Editing a nanobody against a BrnT family toxin

The target is a BrnT family toxin from Marispirochaeta: MEIIWDSKKNRANLKKHGISFEEASDLFKAPNGLILELYDFEHSIEEDRIISIGPILRGTIVVVSVERDDGNTISIISARFATKKEQTLYSEEIARISHE

The starting binder is this nanobody, numbered sequentially along its chain rather than by an antibody scheme: QVQLVESGGGLVQAGGSLRLSCAASERTLRGYSMGWFRQAPGKEREFVAAIGRSGGSTDYADSVKGRFTISRDNNKNTISLQMNSLKPEDTAVYYCAATRLRAELRDSQSYLHWGQGTQVTVSS

The predicted pose of the binder on its target:
Amino acid sequence: MEIIWDSKKNRANLKKHGISFEEASDLFKAPNGLILELYDFEHSIEEDRIISIGPILRGTIVVVSVERDDGNTISIISARFATKKEQTLYSEEIARISHE
Amino acid sequence: QVQLVESGGGLVQAGGSLRLSCAASERTLRGYSMGWFRQAPGKEREFVAAIGRSGGSTDYADSVKGRFTISRDNNKNTISLQMNSLKPEDTAVYYCAATRLRAELRDSQSYLHWGQGTQVTVSS
């Protein structure tokens, strides 16, 4: 799995949201991390845009990415910390697994 | 919540074919990874086939490779399982399942939404 990004977008994201794409990439590197993936229907015109929600060390984040090669290449577009509602959504979805 | 409904099951003679369909009501399956599982009486549910959210990545249990084909049609909001060269050992209730988690698709615990199942019976 390869994780890539545009360096100009990374610097802008750090300034705007207080999180670098290097730190955000930890979301995809955790071997046992559970990631909730949402398909961005309105922006997936020429390529699939995915909204990923899950944990890193500093908290729960939301990453927008483009996925290629069935997830073998992930290009990060933006990253931010999840809102309270998004954290609740994530926790509720993950709780469903524990009842299997 | 995604409500999944399987159809296409039935009784067929050995060597025959069936096509199972799985549809979601009121919510698109686009963006979901999908799987088919089956369970015979007195046995544990087992993996049959999976298809990734883009449709390019497919996986099959060894026992069905070359005989079964999973596909998806995002326009019709369905996935299908074409089952050829059916054997009595394929007799089971077949379940469609869906997940938005980035997880191992052979593992039934990866799937958050399940259909009610459709019976497939293969006679000798």

Nothing here comes from measurement; every structure and every effect on binding is predicted.

Would R100E, which reverses a charge in the binder's CDR3 loop, be expected to raise or lower binding? The starting design, our first reference, cannot be placed reliably on the target, so its Arg100 has no known partners. The edit is predicted to lower binding. The mutant has no dependable pose either, leaving no contacts to explain the result.

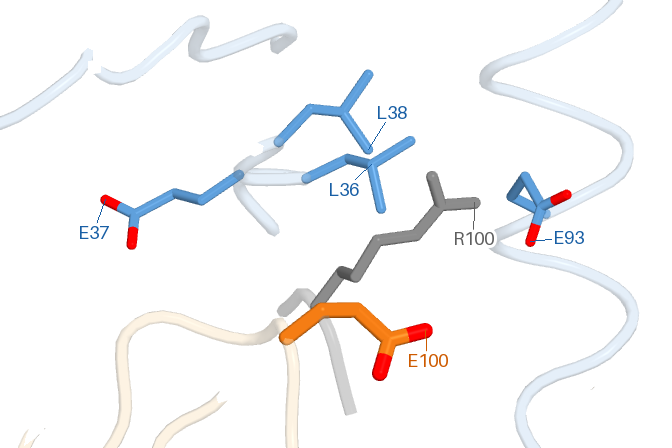
R100E with target Leu36, Glu37, Leu38 and Glu93; in close-ups the old side chain is gray, the new one orange and the target's residues blue. Each close-up shows one of several predicted models, with close polar atoms joined by dashes; only those that persist from model to model count as bonds in the text.

How do S54Y and S57N in CDR2, together with L112R in CDR3, alter the interaction? Again, the old residues have no established contacts. The predicted interaction is diminished. The binder's placement remains uncertain, and the starting design stays the reference.

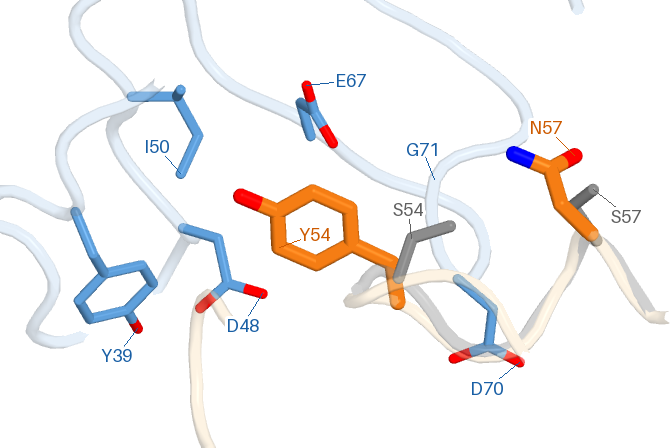
S54Y and S57N near target Tyr39, Asp48, Glu67 and Asp70, with the old binder laid onto the new pose.

What, is the effect of L105Y and Q109K, both in CDR3 of this unplaced binder? Positive, by prediction, and the mutant becomes the reference. The binder now takes a definite pose, although its Tyr105 makes no lasting contact and its Lys109 only grazes target Ile97. The edits may act through loop shape or overall charge, but the contacts do not explain the gain, and neither edit can be credited alone.

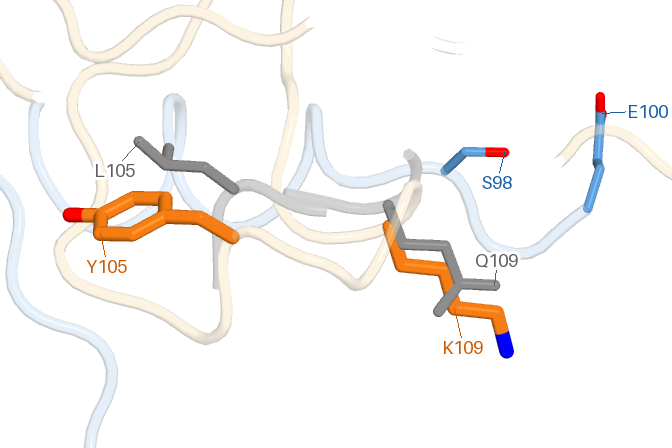
Q109K and L105Y with the target's Ser98 and Glu100.

Is S110A, at a CDR3 serine with no stable partner, predicted to make the binder stick better? Yes, it improves modelled binding and is carried forward. Binder Ala110 rests against target Ile97, and its backbone hydrogen-bonds to target Arg96. A methyl group plausibly suits that isoleucine better than a hydroxyl does. Farther away, binder Arg30 trades a hydrogen bond to target Tyr39 for a salt bridge with target Asp48, and binder Ser54 settles against target Asp70 with rearranged hydrogen bonds.

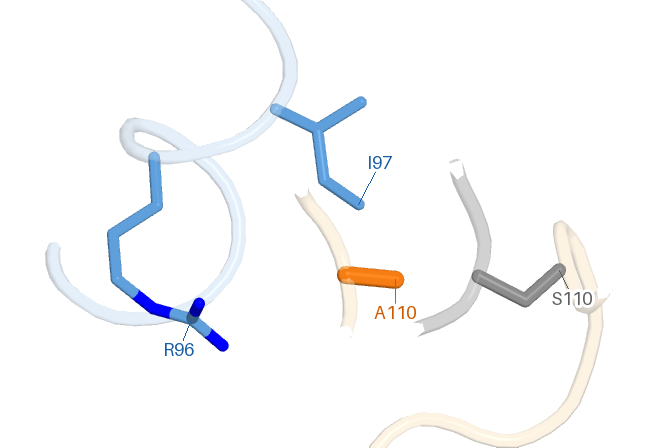
S110A with target Arg96 and Ile97.

What impact does R100L have on computed binding strength? Binder Arg100 now pairs backbone to backbone with the target's Glu37, lies against its Leu38 on the same strand, and forms a salt bridge with its helical Glu93. Predicted strength decreases, so the reference stands. Leucine keeps the backbone bond and touches target Leu36 but gives up the other contacts, apparently a poor trade in the loop as it now stands.

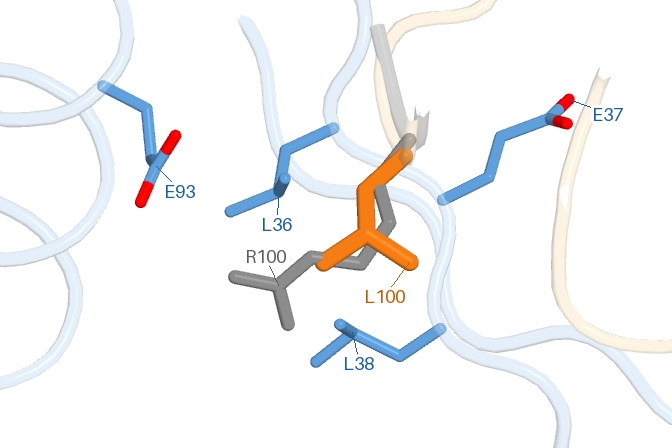
R100L with target Leu36, Glu37, Leu38 and Glu93.

Would R30E be expected to raise or lower binding? In the binder's CDR1, Arg30 leans on target Tyr39 and pairs with target Asp48. The edit is predicted to lower it and is dropped. Glutamate still reaches the tyrosine, but the salt bridge is gone, and placing one acid near another probably adds repulsion.

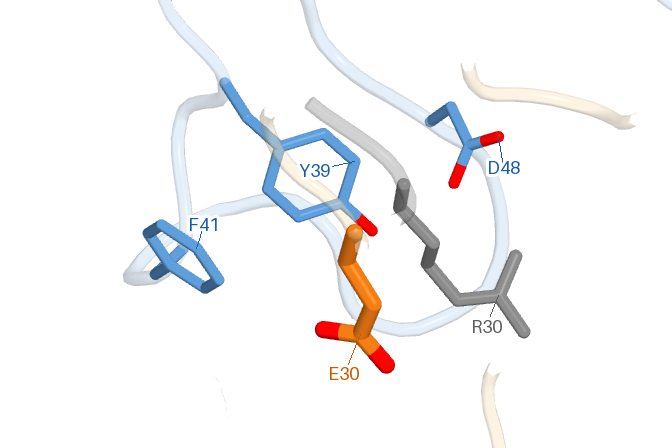
R30E with target Tyr39, Phe41 and Asp48.

How do S54T, L101F and R102K alter the interaction? Binder Ser54 hydrogen-bonds to the backbone of target Asp70 and Gly71, and binder Leu101 touches target Leu36 and Ile97. Binder Arg102 lies along the target's Met1, Ile35 and Glu37, with a backbone bond to the isoleucine and a salt bridge to the glutamate. The computed interaction is diminished, and none of the edits is kept. Phenylalanine reaches more of the target, adding Leu34, Ile35, Glu93 and Ile94, while threonine loses target Gly71 and lysine loses target Met1. Those losses or crowding by the ring could be responsible; the mutant does not separate them.

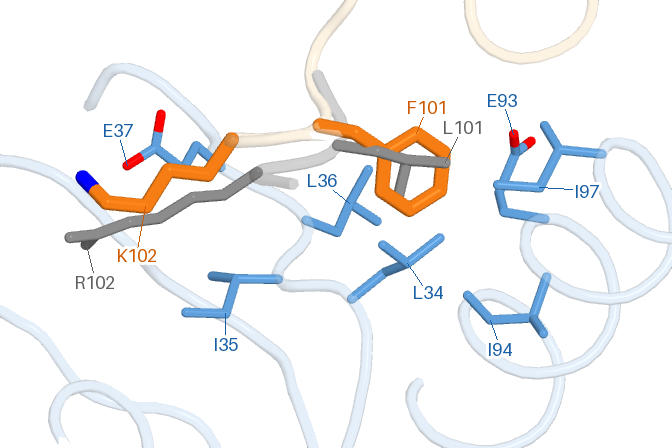
L101F and R102K with target Leu34 through Glu37, Glu93, Ile94 and Ile97.

What is the effect of R100W, which replaces the arginine that touches target Glu37, Leu38 and Glu93? Negative, as predicted here, and the reference is unchanged. Tryptophan keeps the backbone bond, spreads over target Leu36, Leu38 and Leu89, and hydrogen-bonds to target Glu93 in place of the salt bridge. Its bulk may displace its neighbors: binder Arg102 leaves target Met1 and binder Leu112 leaves target Arg96, though binder Arg53 gains contact with target Glu37.

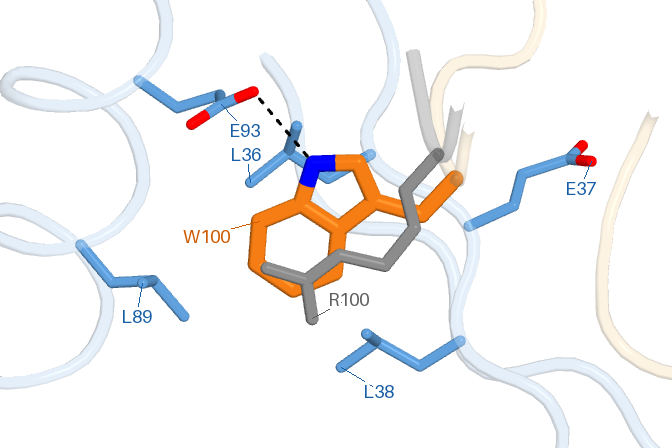
R100W with target Leu36, Glu37, Leu38, Leu89 and Glu93.

Is G31A expected to make the binder hold on better? This CDR1 glycine only brushes target Glu37 and Tyr39. Yes, predicted binding improves, and the mutant is the new reference. The alanine sits against target Tyr39 and Phe41. Its methyl group probably fills a small gap beside the aromatic rings, outweighing a hydrogen bond lost between binder Ser54 and target Gly71.

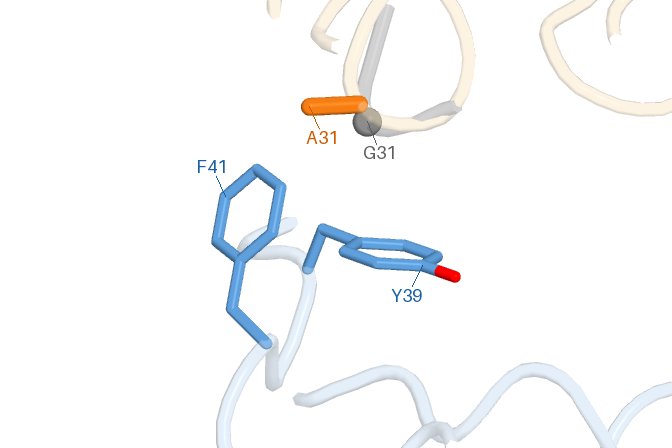
G31A with target Tyr39 and Phe41.

What do R100L, E104A and R106G, all in CDR3, do to modelled binding strength? In this reference, binder Arg100 touches target Leu36 and Leu38 and bonds to the backbone of target Glu37, with no steady salt bridge. Binder Glu104 rests on target Leu34 and Ile97, and binder Arg106 has no regular partner. Computed strength decreases, and the set is discarded. Leucine loses target Leu38, alanine scarcely reaches the glutamate's former neighbors, and glycine makes no stable contact. Thinner packing may contribute, but no single edit can be blamed.

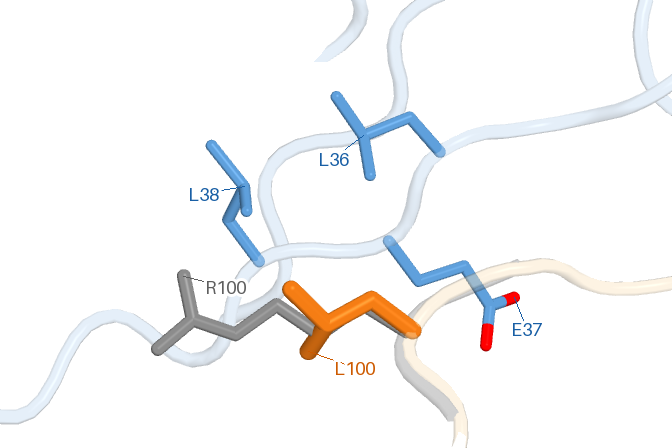
R100L with target Leu36, Glu37 and Leu38.

What is the effect when R100L and E104A come with A103G instead? The binder's Arg100 and Glu104 start from the contacts just described, and its Ala103 skims target Gly33 and Leu34. The predicted effect is positive, and all three edits enter the reference. Binder Leu100 and Ala104 make the same contacts as in the previous mutant, and the glycine touches as little as the alanine did. The two mutants differ only in whether glycine replaces binder Ala103 or Arg106. Flexibility at 103 may help the loop settle, or keeping the arginine may matter; the contacts cannot decide.

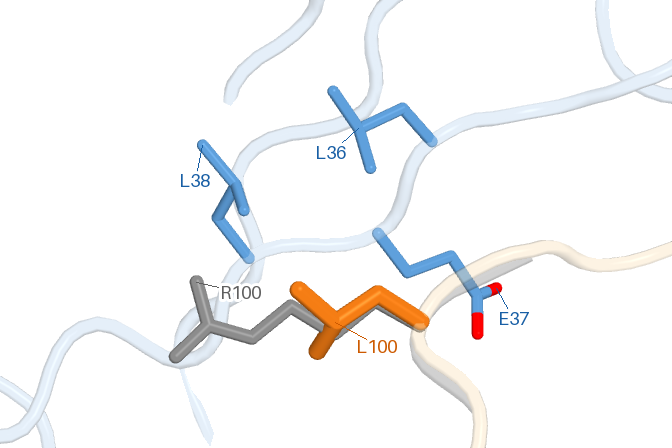
R100L in this mutant, with target Leu36, Glu37 and Leu38.

Is L112W, at a CDR3 leucine lying against target Arg96, predicted to make the binder stick better? No, modelled binding is worse, so leucine stays. Tryptophan keeps that contact and adds target Glu93, while binder Ser54 regains its hold on target Asp70. These gains do not explain the decline, though the large ring may be awkward to fit beside the helix.

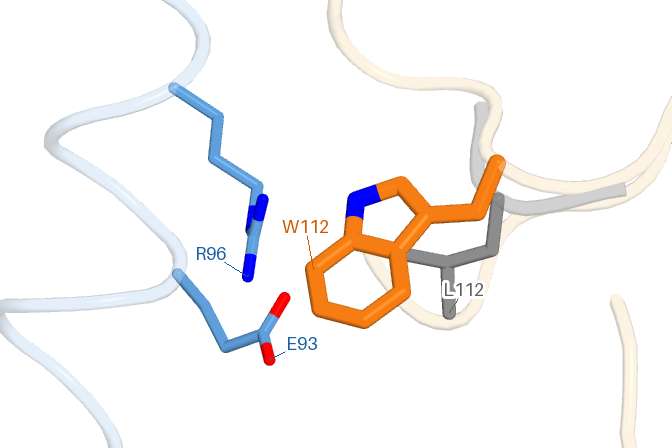
L112W with target Glu93 and Arg96.

What impact do G52S and D107I have? Binder Gly52 in CDR2 has no lasting contact, while binder Asp107 in CDR3 touches target Ile97 and hydrogen-bonds to the backbone of target Ser98. Predicted binding strength is essentially unaffected, and the reference is retained. Isoleucine keeps the packing but loses the hydrogen bond. Binder Leu101 also loses contact with target Glu93, and binder Arg102 its salt bridge with target Glu37, suggesting that these interactions are dispensable or offset here.

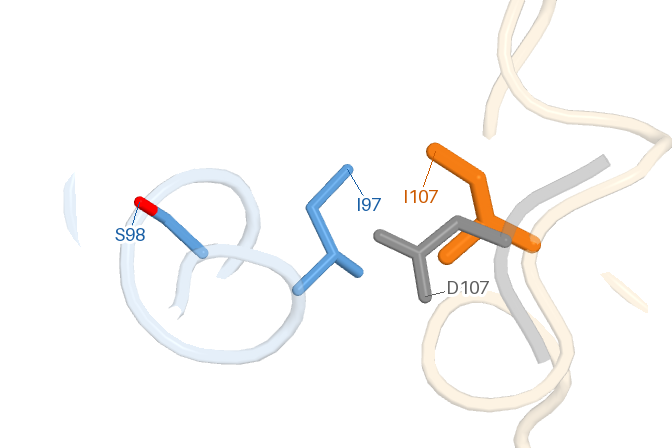
D107I with target Ile97 and Ser98.

Would S33R, S54H and L112Y, one in each CDR, be expected to raise or lower binding? Binder Ser33 just reaches target Glu37, binder Ser54 now only grazes target Glu67, Asp70 and Gly71, and binder Leu112 rests on target Arg96. The edits are predicted to lower it and are set aside. The arginine forms a salt bridge with target Glu37, the histidine hydrogen-bonds to target Asp48, and the tyrosine to target Glu93. However, binder Leu101 parts from target Glu93 and binder Asp107 from target Ile97. The new polar bonds may not repay the lost packing and the cost of shedding water.

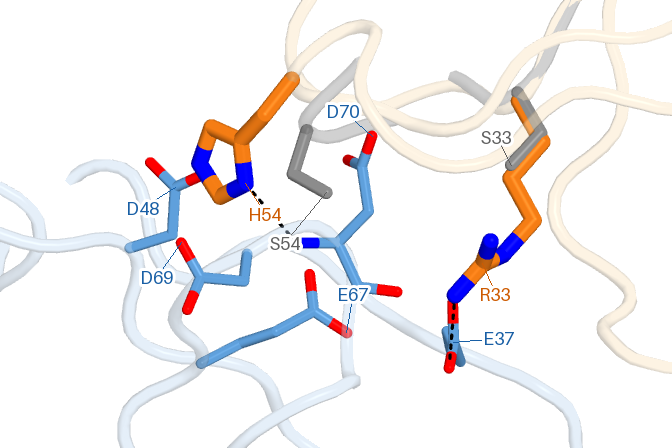
S54H and S33R near target Glu37, Asp48, Glu67 and Asp70, with the old binder laid onto the new pose.

How do L100R, G103A and A104I alter the interaction? Binder Leu100 contacts target Leu36 and Glu37, while binder Gly103 and Ala104 lightly touch the target loop around Leu34. The predicted interaction is greatly diminished, and the reference holds. Arginine recovers target Leu38 and binder Arg102 gains a salt bridge with target Glu67, but the new residues at 103 and 104 find no stable partner. Binder Leu101 loses target Leu36 and Glu93, and binder Ala31 loses target Phe41. Since the first two edits merely restore earlier residues, the size of the drop hints that a branched isoleucine at 104 disturbs the loop.

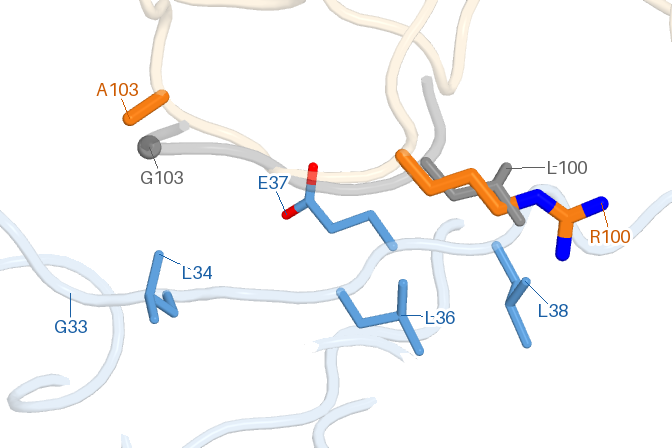
L100R and G103A with target Gly33, Leu34, Leu36, Glu37 and Leu38.

What, briefly, is the effect of R53W with Y111D? Binder Arg53 in CDR2 forms salt bridges with target Glu37 and Glu67 and lies on target Ile50, whereas binder Tyr111 in CDR3 hardly meets target Arg96. The computed effect is strongly negative, and neither edit is kept. The binder can no longer be placed with confidence. Losing the positive charge between the glutamates is a likely cause, although the new aspartate may contribute.

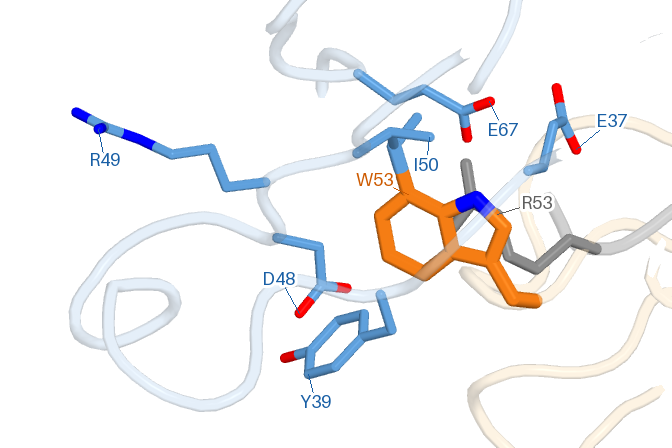
R53W with target Glu37, Tyr39, Asp48, Ile50 and Glu67.

Is Y111G alone expected to improve binding, given the tyrosine's faint contact with target Arg96? No, predicted binding is worse, and tyrosine remains. The glycine's backbone hydrogen-bonds to that arginine and binder Ser54 engages target Asp70, but binder Asp107 slips off target Ile97. The tyrosine may support the shape of CDR3 even while contributing little contact.

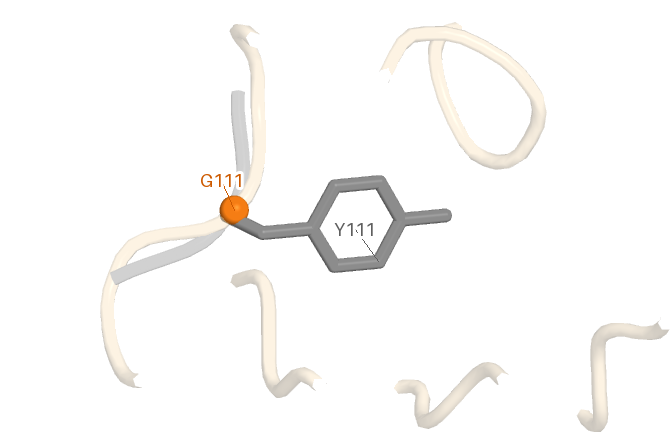
Y111G, with no target residue near enough to be drawn.

What impact do R53Y, L100F and A104Y have? Binder Arg53 bridges target Glu37 and Glu67, binder Leu100 lies along target Leu36 and Glu37, and binder Ala104 brushes target Leu34 and Ile97. Modelled binding strength decreases sharply, so the reference stays. No reliable pose remains. Removing the charge at 53 is again a plausible cause, but aromatic rings could also crowd CDR3.

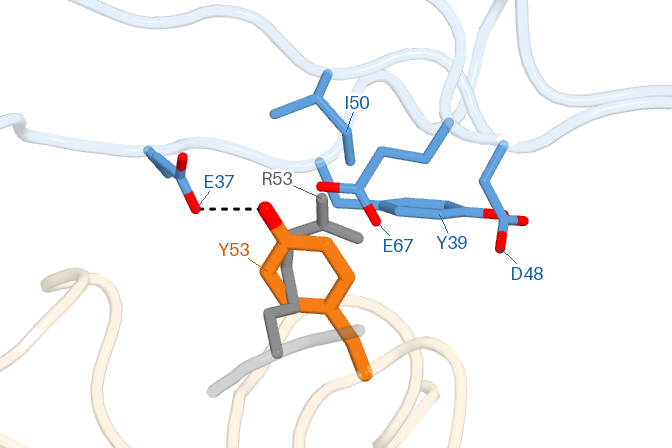
R53Y with target Glu37, Tyr39, Asp48, Ile50 and Glu67.

Would L101P and K109S be expected to raise or lower binding? Binder Leu101 nestles among target Leu36, Glu93, Ile94 and Ile97, and the backbone of binder Lys109 hydrogen-bonds to target Arg96. The edits are predicted to lower it greatly and are not adopted. The mutant has no settled position on the target. Proline probably removes a hydrophobic anchor and distorts the backbone that pairs with the target on either side, though its effect is not isolated from K109S.

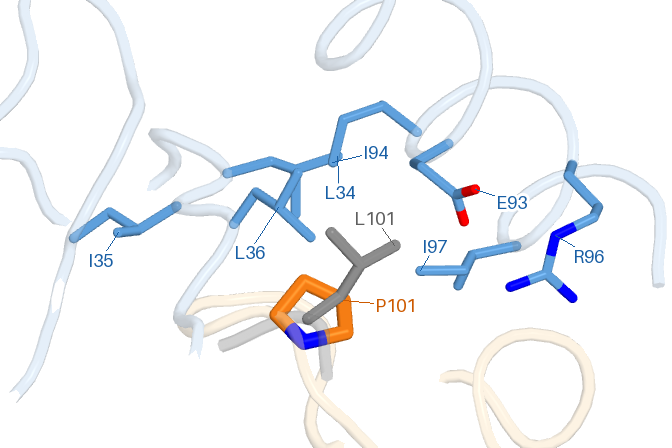
L101P with target Ile35, Leu36, Glu93, Ile94 and Ile97.

The best design overall carries G31A, R100L, A103G, E104A, L105Y, Q109K and S110A. It has a confidently modelled interface and is predicted to bind far better than the start. Its sequence is: QVQLVESGGGLVQAGGSLRLSCAASERTLRAYSMGWFRQAPGKEREFVAAIGRSGGSTDYADSVKGRFTISRDNNKNTISLQMNSLKPEDTAVYYCAATLLRGAYRDSKAYLHWGQGTQVTVSS

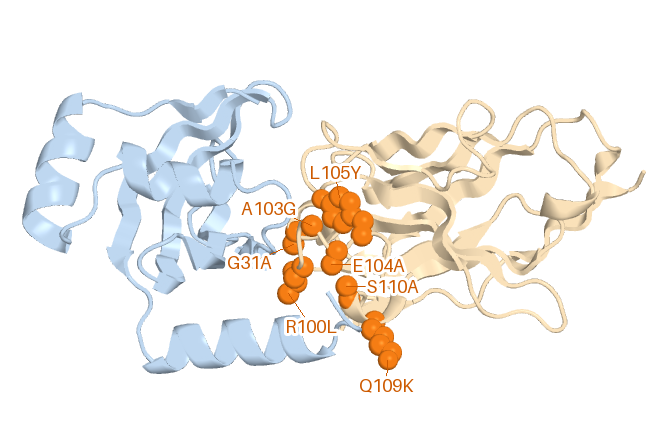
The whole final complex, with the target pale blue, the binder pale orange and side chains that differ from the start as orange spheres.

The predictions favor a binder whose CDR3 runs along the target's strand, with binder positions 100 and 102 bonded backbone to backbone with target Glu37 and Ile35. Between them, binder Leu101 supplies a hydrophobic side chain where strand meets helix. Leucine at 100 is favored only in the company of small residues at 103 and 104. Further along, binder Asp107, Lys109, Ala110 and Leu112 cover the target's Arg96 to Ser98, with alanine preferred to serine at 110.

They also favor positive charge at particular target acids: binder Arg53 at target Glu37 and Glu67, binder Arg30 at target Asp48 and, perhaps less critically, binder Arg102 at target Glu37. A small nonpolar residue at binder position 31 suits target Tyr39 and Phe41. The predictions argue against acids at binder positions 30 and 100, tryptophan at 100 or 112, and glycine at 111. On the weaker evidence of combined edits, they also disfavor aromatic rings at 53, proline at 101 and bulky residues at 104. Against this target, large side chains that add contacts repeatedly fare worse in prediction than the smaller ones they replace.